# A nanobody against a DUF2922 domain

Look first at one phenylalanine. It sits in a loop of our target, a DUF2922 domain-containing protein from Marinilactibacillus, and our starting nanobody surrounds it with hydrophobic side chains. Every structure and binding outcome here is a computer prediction, not a measurement.

The target: MSTTLELRFKTGEGKSKTLGISQPVMGLDSEVVEAAMQKVVDQNMFEKEGVNLFESIKGARYVTRTVDELFETE

The starting binder: QVQLVESGGGLVQAGGSLRLSCAASERTSISGIMGWFRQAPGKEREFVAAIFWDDGETDYADSVKGRFTISRDNNKNTISLQMNSLKPEDTAVYYCAALRLVLSSGRLYSPPHWGQGTQVTVSS

A model of the two together, with the target as the first chain:
Amino acid sequence: MSTTLELRFKTGEGKSKTLGISQPVMGLDSEVVEAAMQKVVDQNMFEKEGVNLFESIKGARYVTRTVDELFETE
Amino acid sequence: QVQLVESGGGLVQAGGSLRLSCAASERTSISGIMGWFRQAPGKEREFVAAIFWDDGETDYADSVKGRFTISRDNNKNTISLQMNSLKPEDTAVYYCAALRLVLSSGRLYSPPHWGQGTQVTVSS
């Protein structure tokens, strides 16, 4: 079982980009997460040919994946 | 507290190859985005390539697409830039860059980090 905190952004072209955090602290306050994402937006560090990769905030979510292995050789 | 150290620059003939490396001094818990920028004399710094640490998604400037490959080595906290089919216009100082994001307690992200740069010169 693994959990990722996905910080979801829109690019300057309206497409989606996600910063994933593996093994995140659970139960983070949404206001704390949003403030951190806003700092990423304000930094504007990663601009590709005039298009910001992190132009605005789209959302944040915890994504948990589990694997039930039915079969494996060896 | 994170320091980025580039290596692998040098002089190479047009058509040749170089491999740049960038090592992060420490990585405690998370991914972010790392990448390469370059600056030729008299020009503005421009984006070259980036890799998203968590899922390995990559992005490239159109001018290097198909010739340069960014990769990561999770075991060494290192990214690399394999540069093939080099042209004189690729001559520049290449900078490693990182945007580290740490969500723990009150520290939600670190300021962006830049390396010192490594010179790449492609002779015609």

Numbering runs sequentially along each chain, without an antibody scheme. That phenylalanine is target F46. Nearby lie a strand carrying target L19 and I21 and a helix carrying target A36 and V40. We edit only the binder, and compare each design with the incumbent, the best so far.

## Design 1

We begin with G to I at position 35 in CDR1, and L to M at position 103 in CDR3. The glycine grazes target F46; the leucine rests against target I21 and L28.

Computed binding goes down sharply, and no reliable pose emerges. A branched side chain may not fit beside F46, though either edit could be responsible.

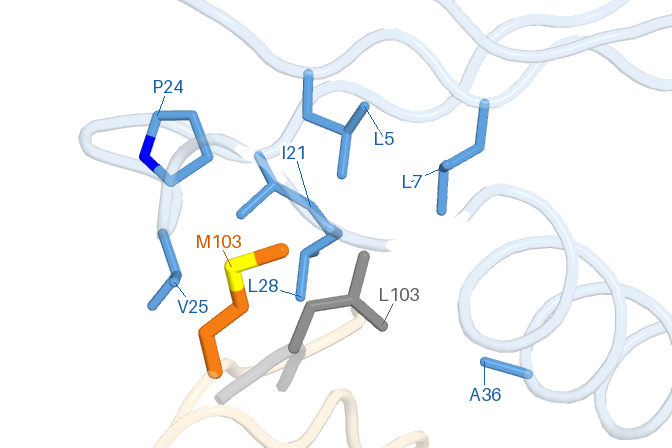
L to M at position 103 near target I21 and L28, with the old side chain gray, the new one orange and target residues blue. The close-ups each come from a single predicted structure, whose polar contacts are dashed; only those that persist from model to model count as bonds in the text.

## Design 2

Next come S to N at position 29 in CDR1, and A to V at position 50 in CDR2. The serine brushes target S22, while the alanine meets target F46.

The pair is predicted to weaken binding. The complex cannot be placed with confidence, so crowding of F46 by valine is only a guess.

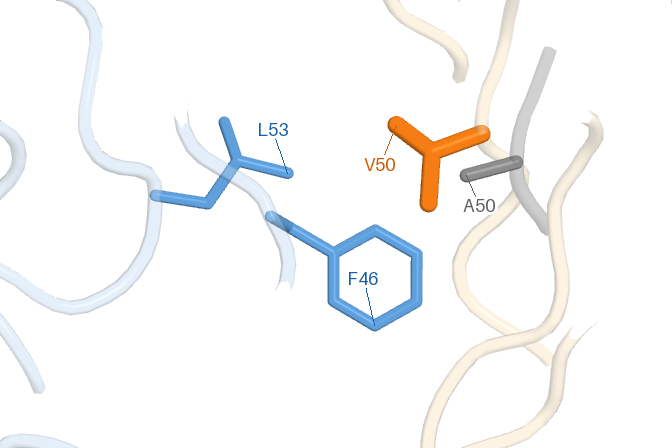
A to V at position 50, with target F46 and L53.

## Design 3

Within CDR3, take L to M at position 103 and L to V at position 108. These leucines contact target I21 and L28, and target A36, respectively.

Predicted binding is reduced. Methionine keeps both partners, and valine adds target V32 to A36, so the contacts do not explain the loss.

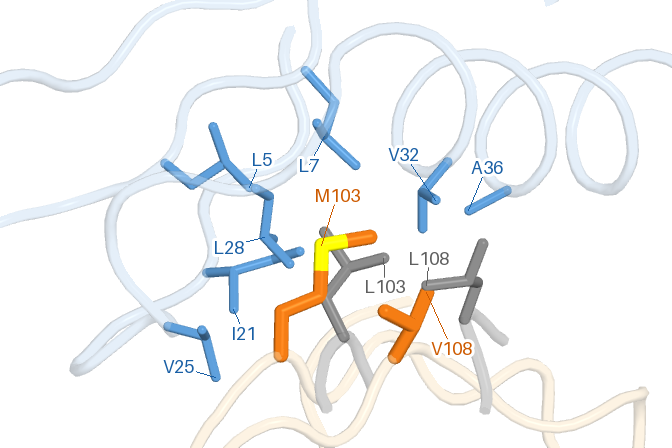
L to M at position 103 and L to V at position 108, near target I21, L28, V32 and A36.

## Design 4

Now try L to P at position 99 and L to F at position 108. In CDR3, the first leucine spans target V40 and F46, and the second touches target A36.

The modelled interaction gets weaker, with no trustworthy pose. Proline may distort the base of the loop, or phenylalanine may crowd the helix.

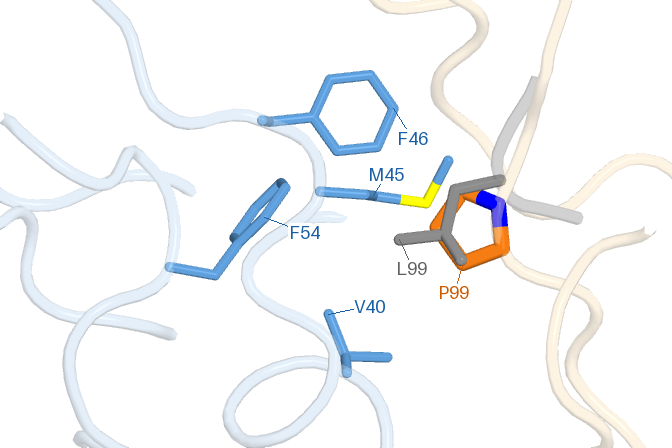
L to P at position 99, with target V40, M45 and F46.

## Design 5

Here L to M at position 103 accompanies Y to W at position 109. The leucine meets target I21 and L28; the tyrosine lies against target K39.

Predicted binding is essentially unchanged. Tryptophan keeps K39, methionine retains only I21, and binder L108 picks up target V33. Methionine can apparently be accommodated, which points suspicion in design 1 toward position 35.

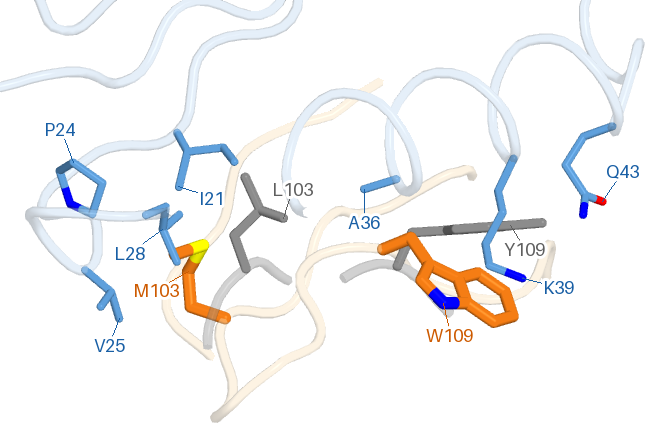
L to M at position 103 and Y to W at position 109, near target I21 and K39.

## Design 6

Consider D to N at position 54 and L to N at position 108. The CDR2 aspartate touches target G20 and hydrogen-bonds to target S22; the leucine contacts target A36.

Computed binding goes up, and both edits enter the incumbent. Binder N54 keeps the aspartate's contacts, N108 shifts to target V32, and F52 gains target T18. A neutral amide may be cheaper to bury than a carboxylate, but neither edit is isolated.

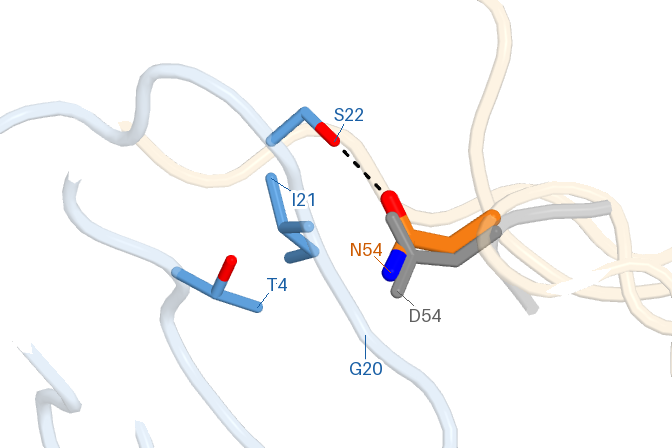
D to N at position 54, with target G20 and S22.

## Design 7

We turn to G to Y at position 35 and L to F at position 99. The glycine just reaches target F46, and the leucine contacts both F46 and target V40.

Predicted binding is greatly reduced, and the pose becomes uncertain. Two added rings probably overfill the space that F46 occupies.

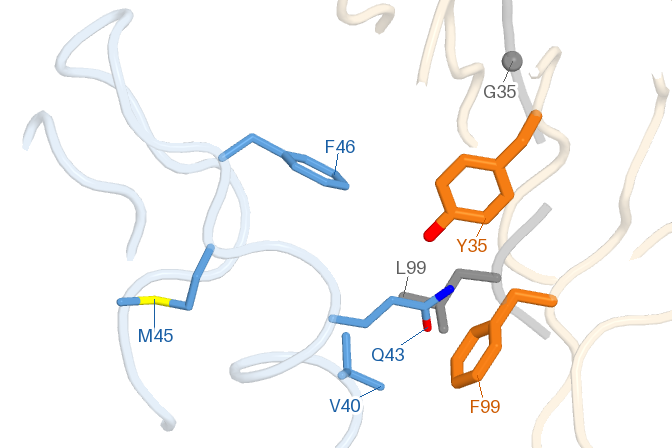
L to F at position 99 and G to Y at position 35, near target V40 and F46.

## Design 8

The edits are F to I at position 52 and L to F at position 101. The CDR2 phenylalanine covers target K17, T18, L19 and F54; the CDR3 leucine meets target L7, L19 and I21.

Computed binding holds about level. Isoleucine keeps only K17 and L19, the new ring adds target A36 and V40, and binder L103 loses I21. Gains and losses may cancel.

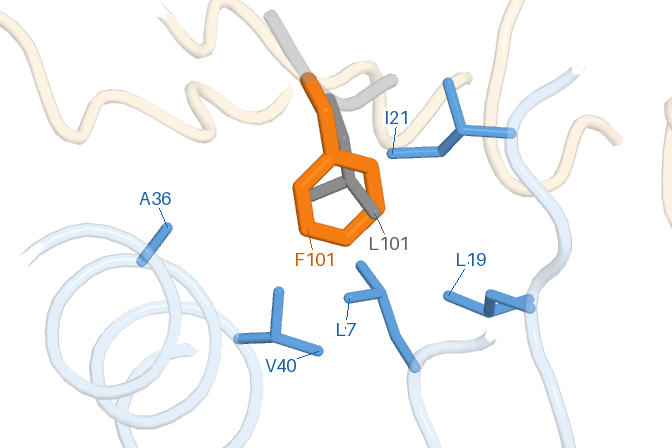
L to F at position 101, among target L7, L19, I21, A36 and V40.

## Design 9

This time L to F at position 101 comes with L to F at position 103. Both leucines touch target L7 and I21; the first also meets target L19, the second target A36.

Together they are predicted to weaken binding. Yet binder F101 adds A36 and V40, and F103 spreads across target L5, I21, V25, L28, V32 and A36. Touching more residues need not mean fitting better.

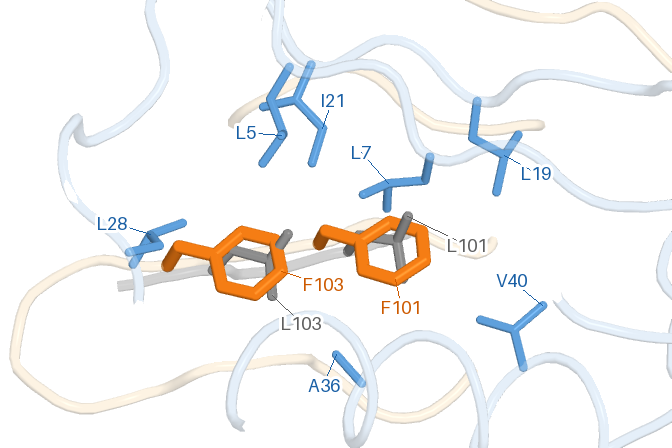
L to F at positions 101 and 103, near target L7, I21, L28 and A36.

## Design 10

Take I to S at position 30 in CDR1, and S to P at position 110 in CDR3. The isoleucine has no consistent target partner, and the serine skims target Q43.

Computed binding goes down. The new serine grazes target S22, and proline only skims Q43. Binder F52 loses target T18, N108 loses target V32, and S31 gains target I21. Binder K65 also approaches target K48, which may add repulsion.

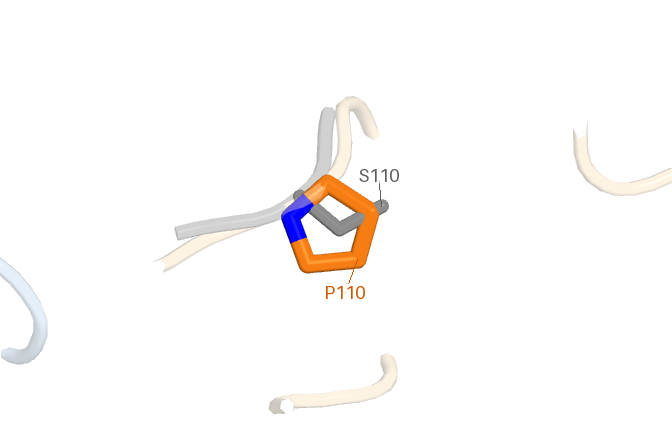
S to P at position 110, with no target residue near enough to draw.

## Design 11

Now we make F to N at position 52 and P to N at position 112. The ring covers target K17, T18, L19 and F54; the CDR3 proline meets target Q43 and M45.

The modelled interaction gets much weaker, and no dependable pose remains. Both edits put polar amides against largely nonpolar surfaces, a plausible cost.

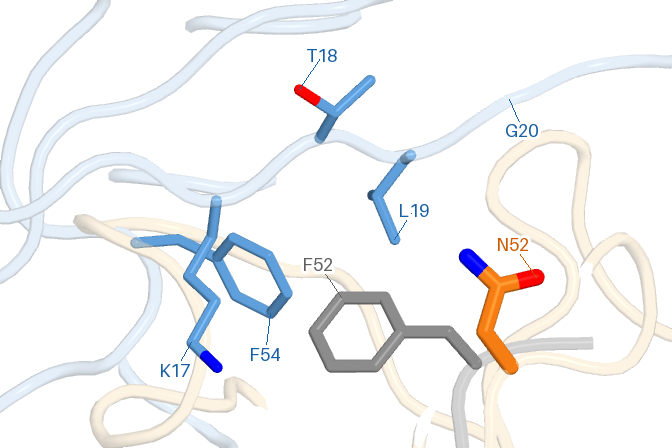
F to N at position 52, laid onto the earlier design's pose, with target K17, L19 and F54.

## Design 12

Next are N to S at position 54 and P to Y at position 111. The asparagine touches target G20 and hydrogen-bonds to target S22; the CDR3 proline brushes target Q43.

Predicted binding is improved, so we carry both forward. Serine hydrogen-bonds to the G20 backbone, while tyrosine finds no lasting partner. Binder S110 now hydrogen-bonds to Q43 and N108 gains target A36, although binder L99, L101 and P112 lose target F46, L7 and Q43, respectively. Replacing proline may let CDR3 settle differently.

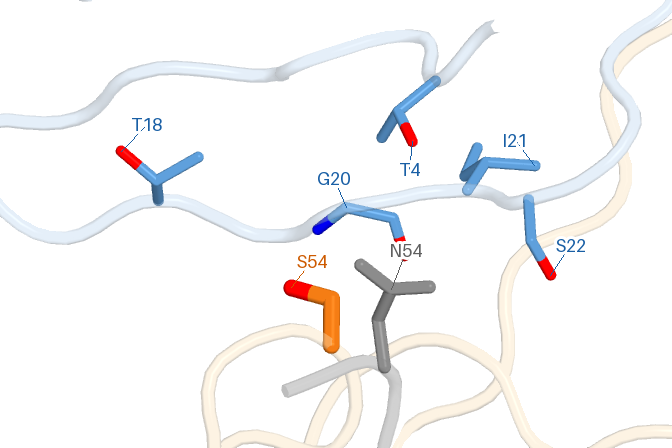
N to S at position 54, with target G20 and S22.

## Design 13

Try D to Y at position 59 and S to G at position 104. The CDR2 aspartate forms salt bridges with target K17 and K48; the CDR3 serine lightly touches target V25, L28 and V32.

Computed binding goes down steeply, leaving the pose unresolved. Tyrosine cannot balance those lysines' charge, and glycine may also loosen the loop.

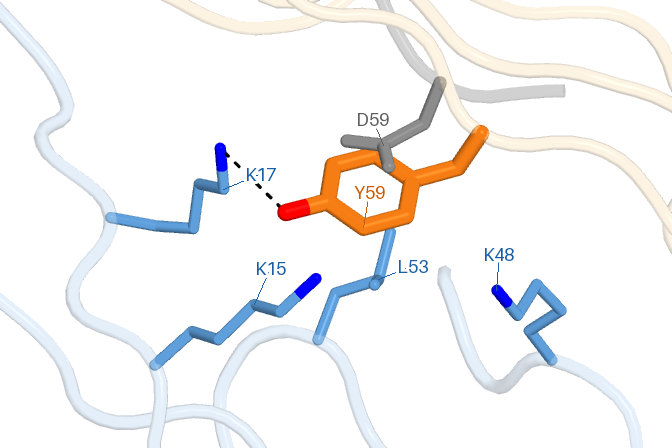
D to Y at position 59, near target K17 and K48.

## Design 14

Here we have D to R at position 59 and L to A at position 103. The aspartate pairs with target K17 and K48; the leucine contacts target I21, L28, V33 and A36.

This is predicted to weaken binding severely, and again no pose is credible. Arginine would face positive charges, while alanine would leave a hydrophobic patch underfilled. Both could contribute.

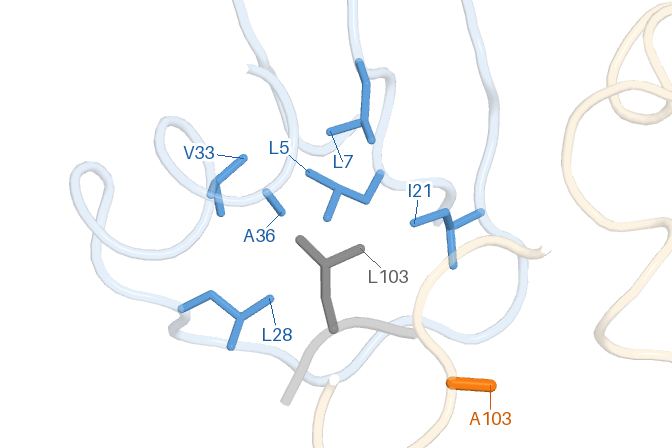
L to A at position 103, laid onto the earlier design's pose, with target I21, L28, V33 and A36.

## Design 15

Consider S to N at position 54 and N to L at position 108. The serine hydrogen-bonds to the target G20 backbone. The asparagine touches target V32 and A36, with backbone-involving hydrogen bonds to V32 and target K39.

The modelled interaction gets stronger, giving a new incumbent. Binder N54 recovers the bond to target S22, and L103 trades A36 for target P24. Leucine now reaches target L7 and I21 as well as A36, perhaps burying more nonpolar surface than it did at the start.

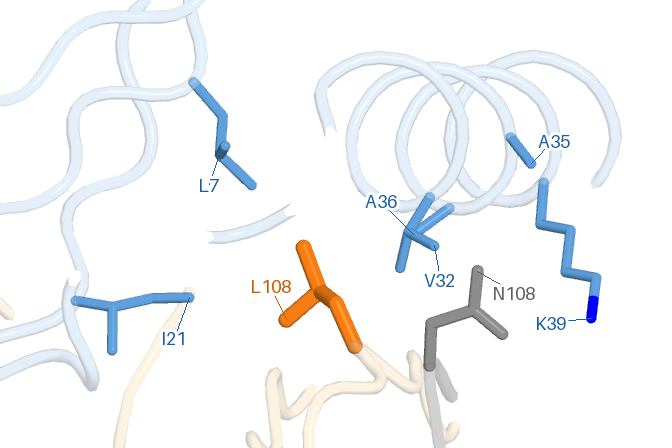
N to L at position 108, near target L7, I21 and A36.

## Design 16

We pair G to L at position 32 with L to F at position 101. The CDR1 glycine grazes target L19 and G20; the leucine rests on target L19 and I21.

Predicted binding is reduced. Binder L32 contacts L19 and I21, while F101 leaves L19 and reaches target L7, A36 and V40. Binder L103 loses I21 and target P24, and L108 loses L7, suggesting that the added bulk displaces neighbours.

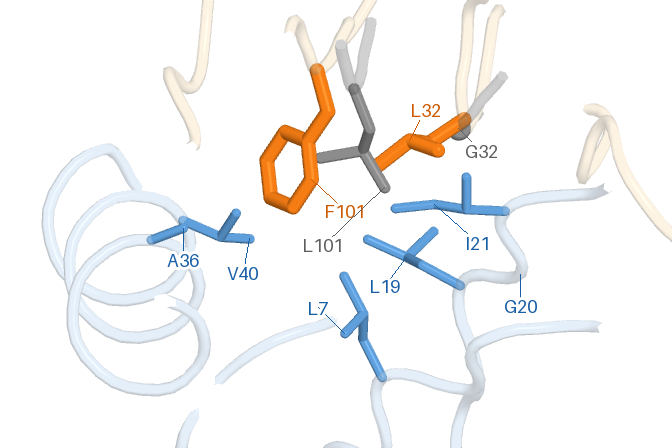
L to F at position 101 and G to L at position 32, near target L7, L19 and I21.

## Design 17

Now combine F to I at position 52 with S to P at position 110. The ring covers target K17, T18, L19 and F54; the serine hydrogen-bonds to target Q43.

The combination is predicted to strengthen binding and becomes the incumbent. Isoleucine retains K17 and L19. Proline lies against target K39 and V40, with a backbone hydrogen bond to Q43. Binder D59 gains target L53, and L103 loses target I21. Proline makes no such packing in design 10, so its fit may depend on the intervening CDR3 edits.

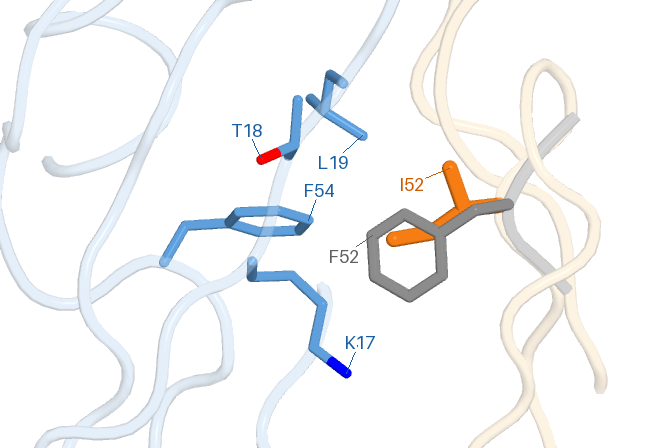
F to I at position 52, with target K17, T18, L19 and F54.

## Design 18

We revisit L to F at position 101 and L to F at position 103. The first leucine contacts target L7, L19 and I21; the second, target P24, V25 and L28.

Predicted binding stays much the same, and the incumbent stands. Binder F101 adds target V40, and F103 adds target L5 and I21. Possibly offsetting this, binder I52 loses target K17, L108 loses L7, and N54 loses its bond to target S22.

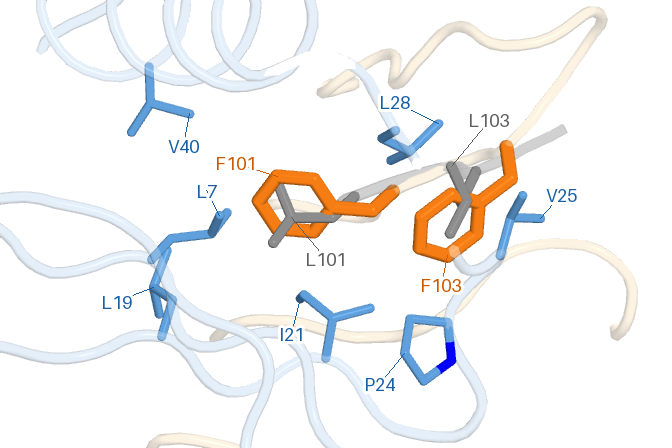
L to F at positions 101 and 103, near target L7, L19, I21, P24 and L28.

## What the predictions favor

The best overall is design 17: QVQLVESGGGLVQAGGSLRLSCAASERTSISGIMGWFRQAPGKEREFVAAIIWNDGETDYADSVKGRFTISRDNNKNTISLQMNSLKPEDTAVYYCAALRLVLSSGRLYPYPHWGQGTQVTVSS

Its interface is confidently modelled, and its predicted binding is far stronger than at the start. It differs by F to I at position 52, D to N at position 54, S to P at position 110 and P to Y at position 111. None was tested alone.

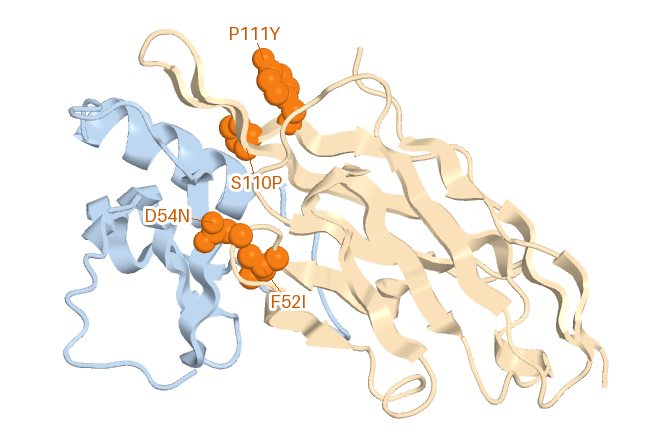
The final complex, with the target pale blue, the binder pale orange and side chains that differ from the start as orange spheres.

The predictions favor a hydrophobic cradle for target F46, built from binder I33, F37, F47 and A50, with glycine kept at position 35. Binder L99, P112 and W114 cover target M45. Leucines at 101, 103 and 108 suit the nonpolar surface between the target's strands and helix, and proline at 110 can fit against that helix.

Along the target's strand, they favor a hydrophobic residue at binder position 52 and a neutral hydrogen-bonding one at 54. Acidic binder E57 and D59 pair with target K17, and D59 with K48 too.

Paired edits make blame tentative, but the predictions argue against bulk near F46, losing the negative charge at 59, and stripping hydrophobic side chains from 52 or 103. Phenylalanines at 101 and 103 reach more of the target, yet no design carrying them improves predicted binding.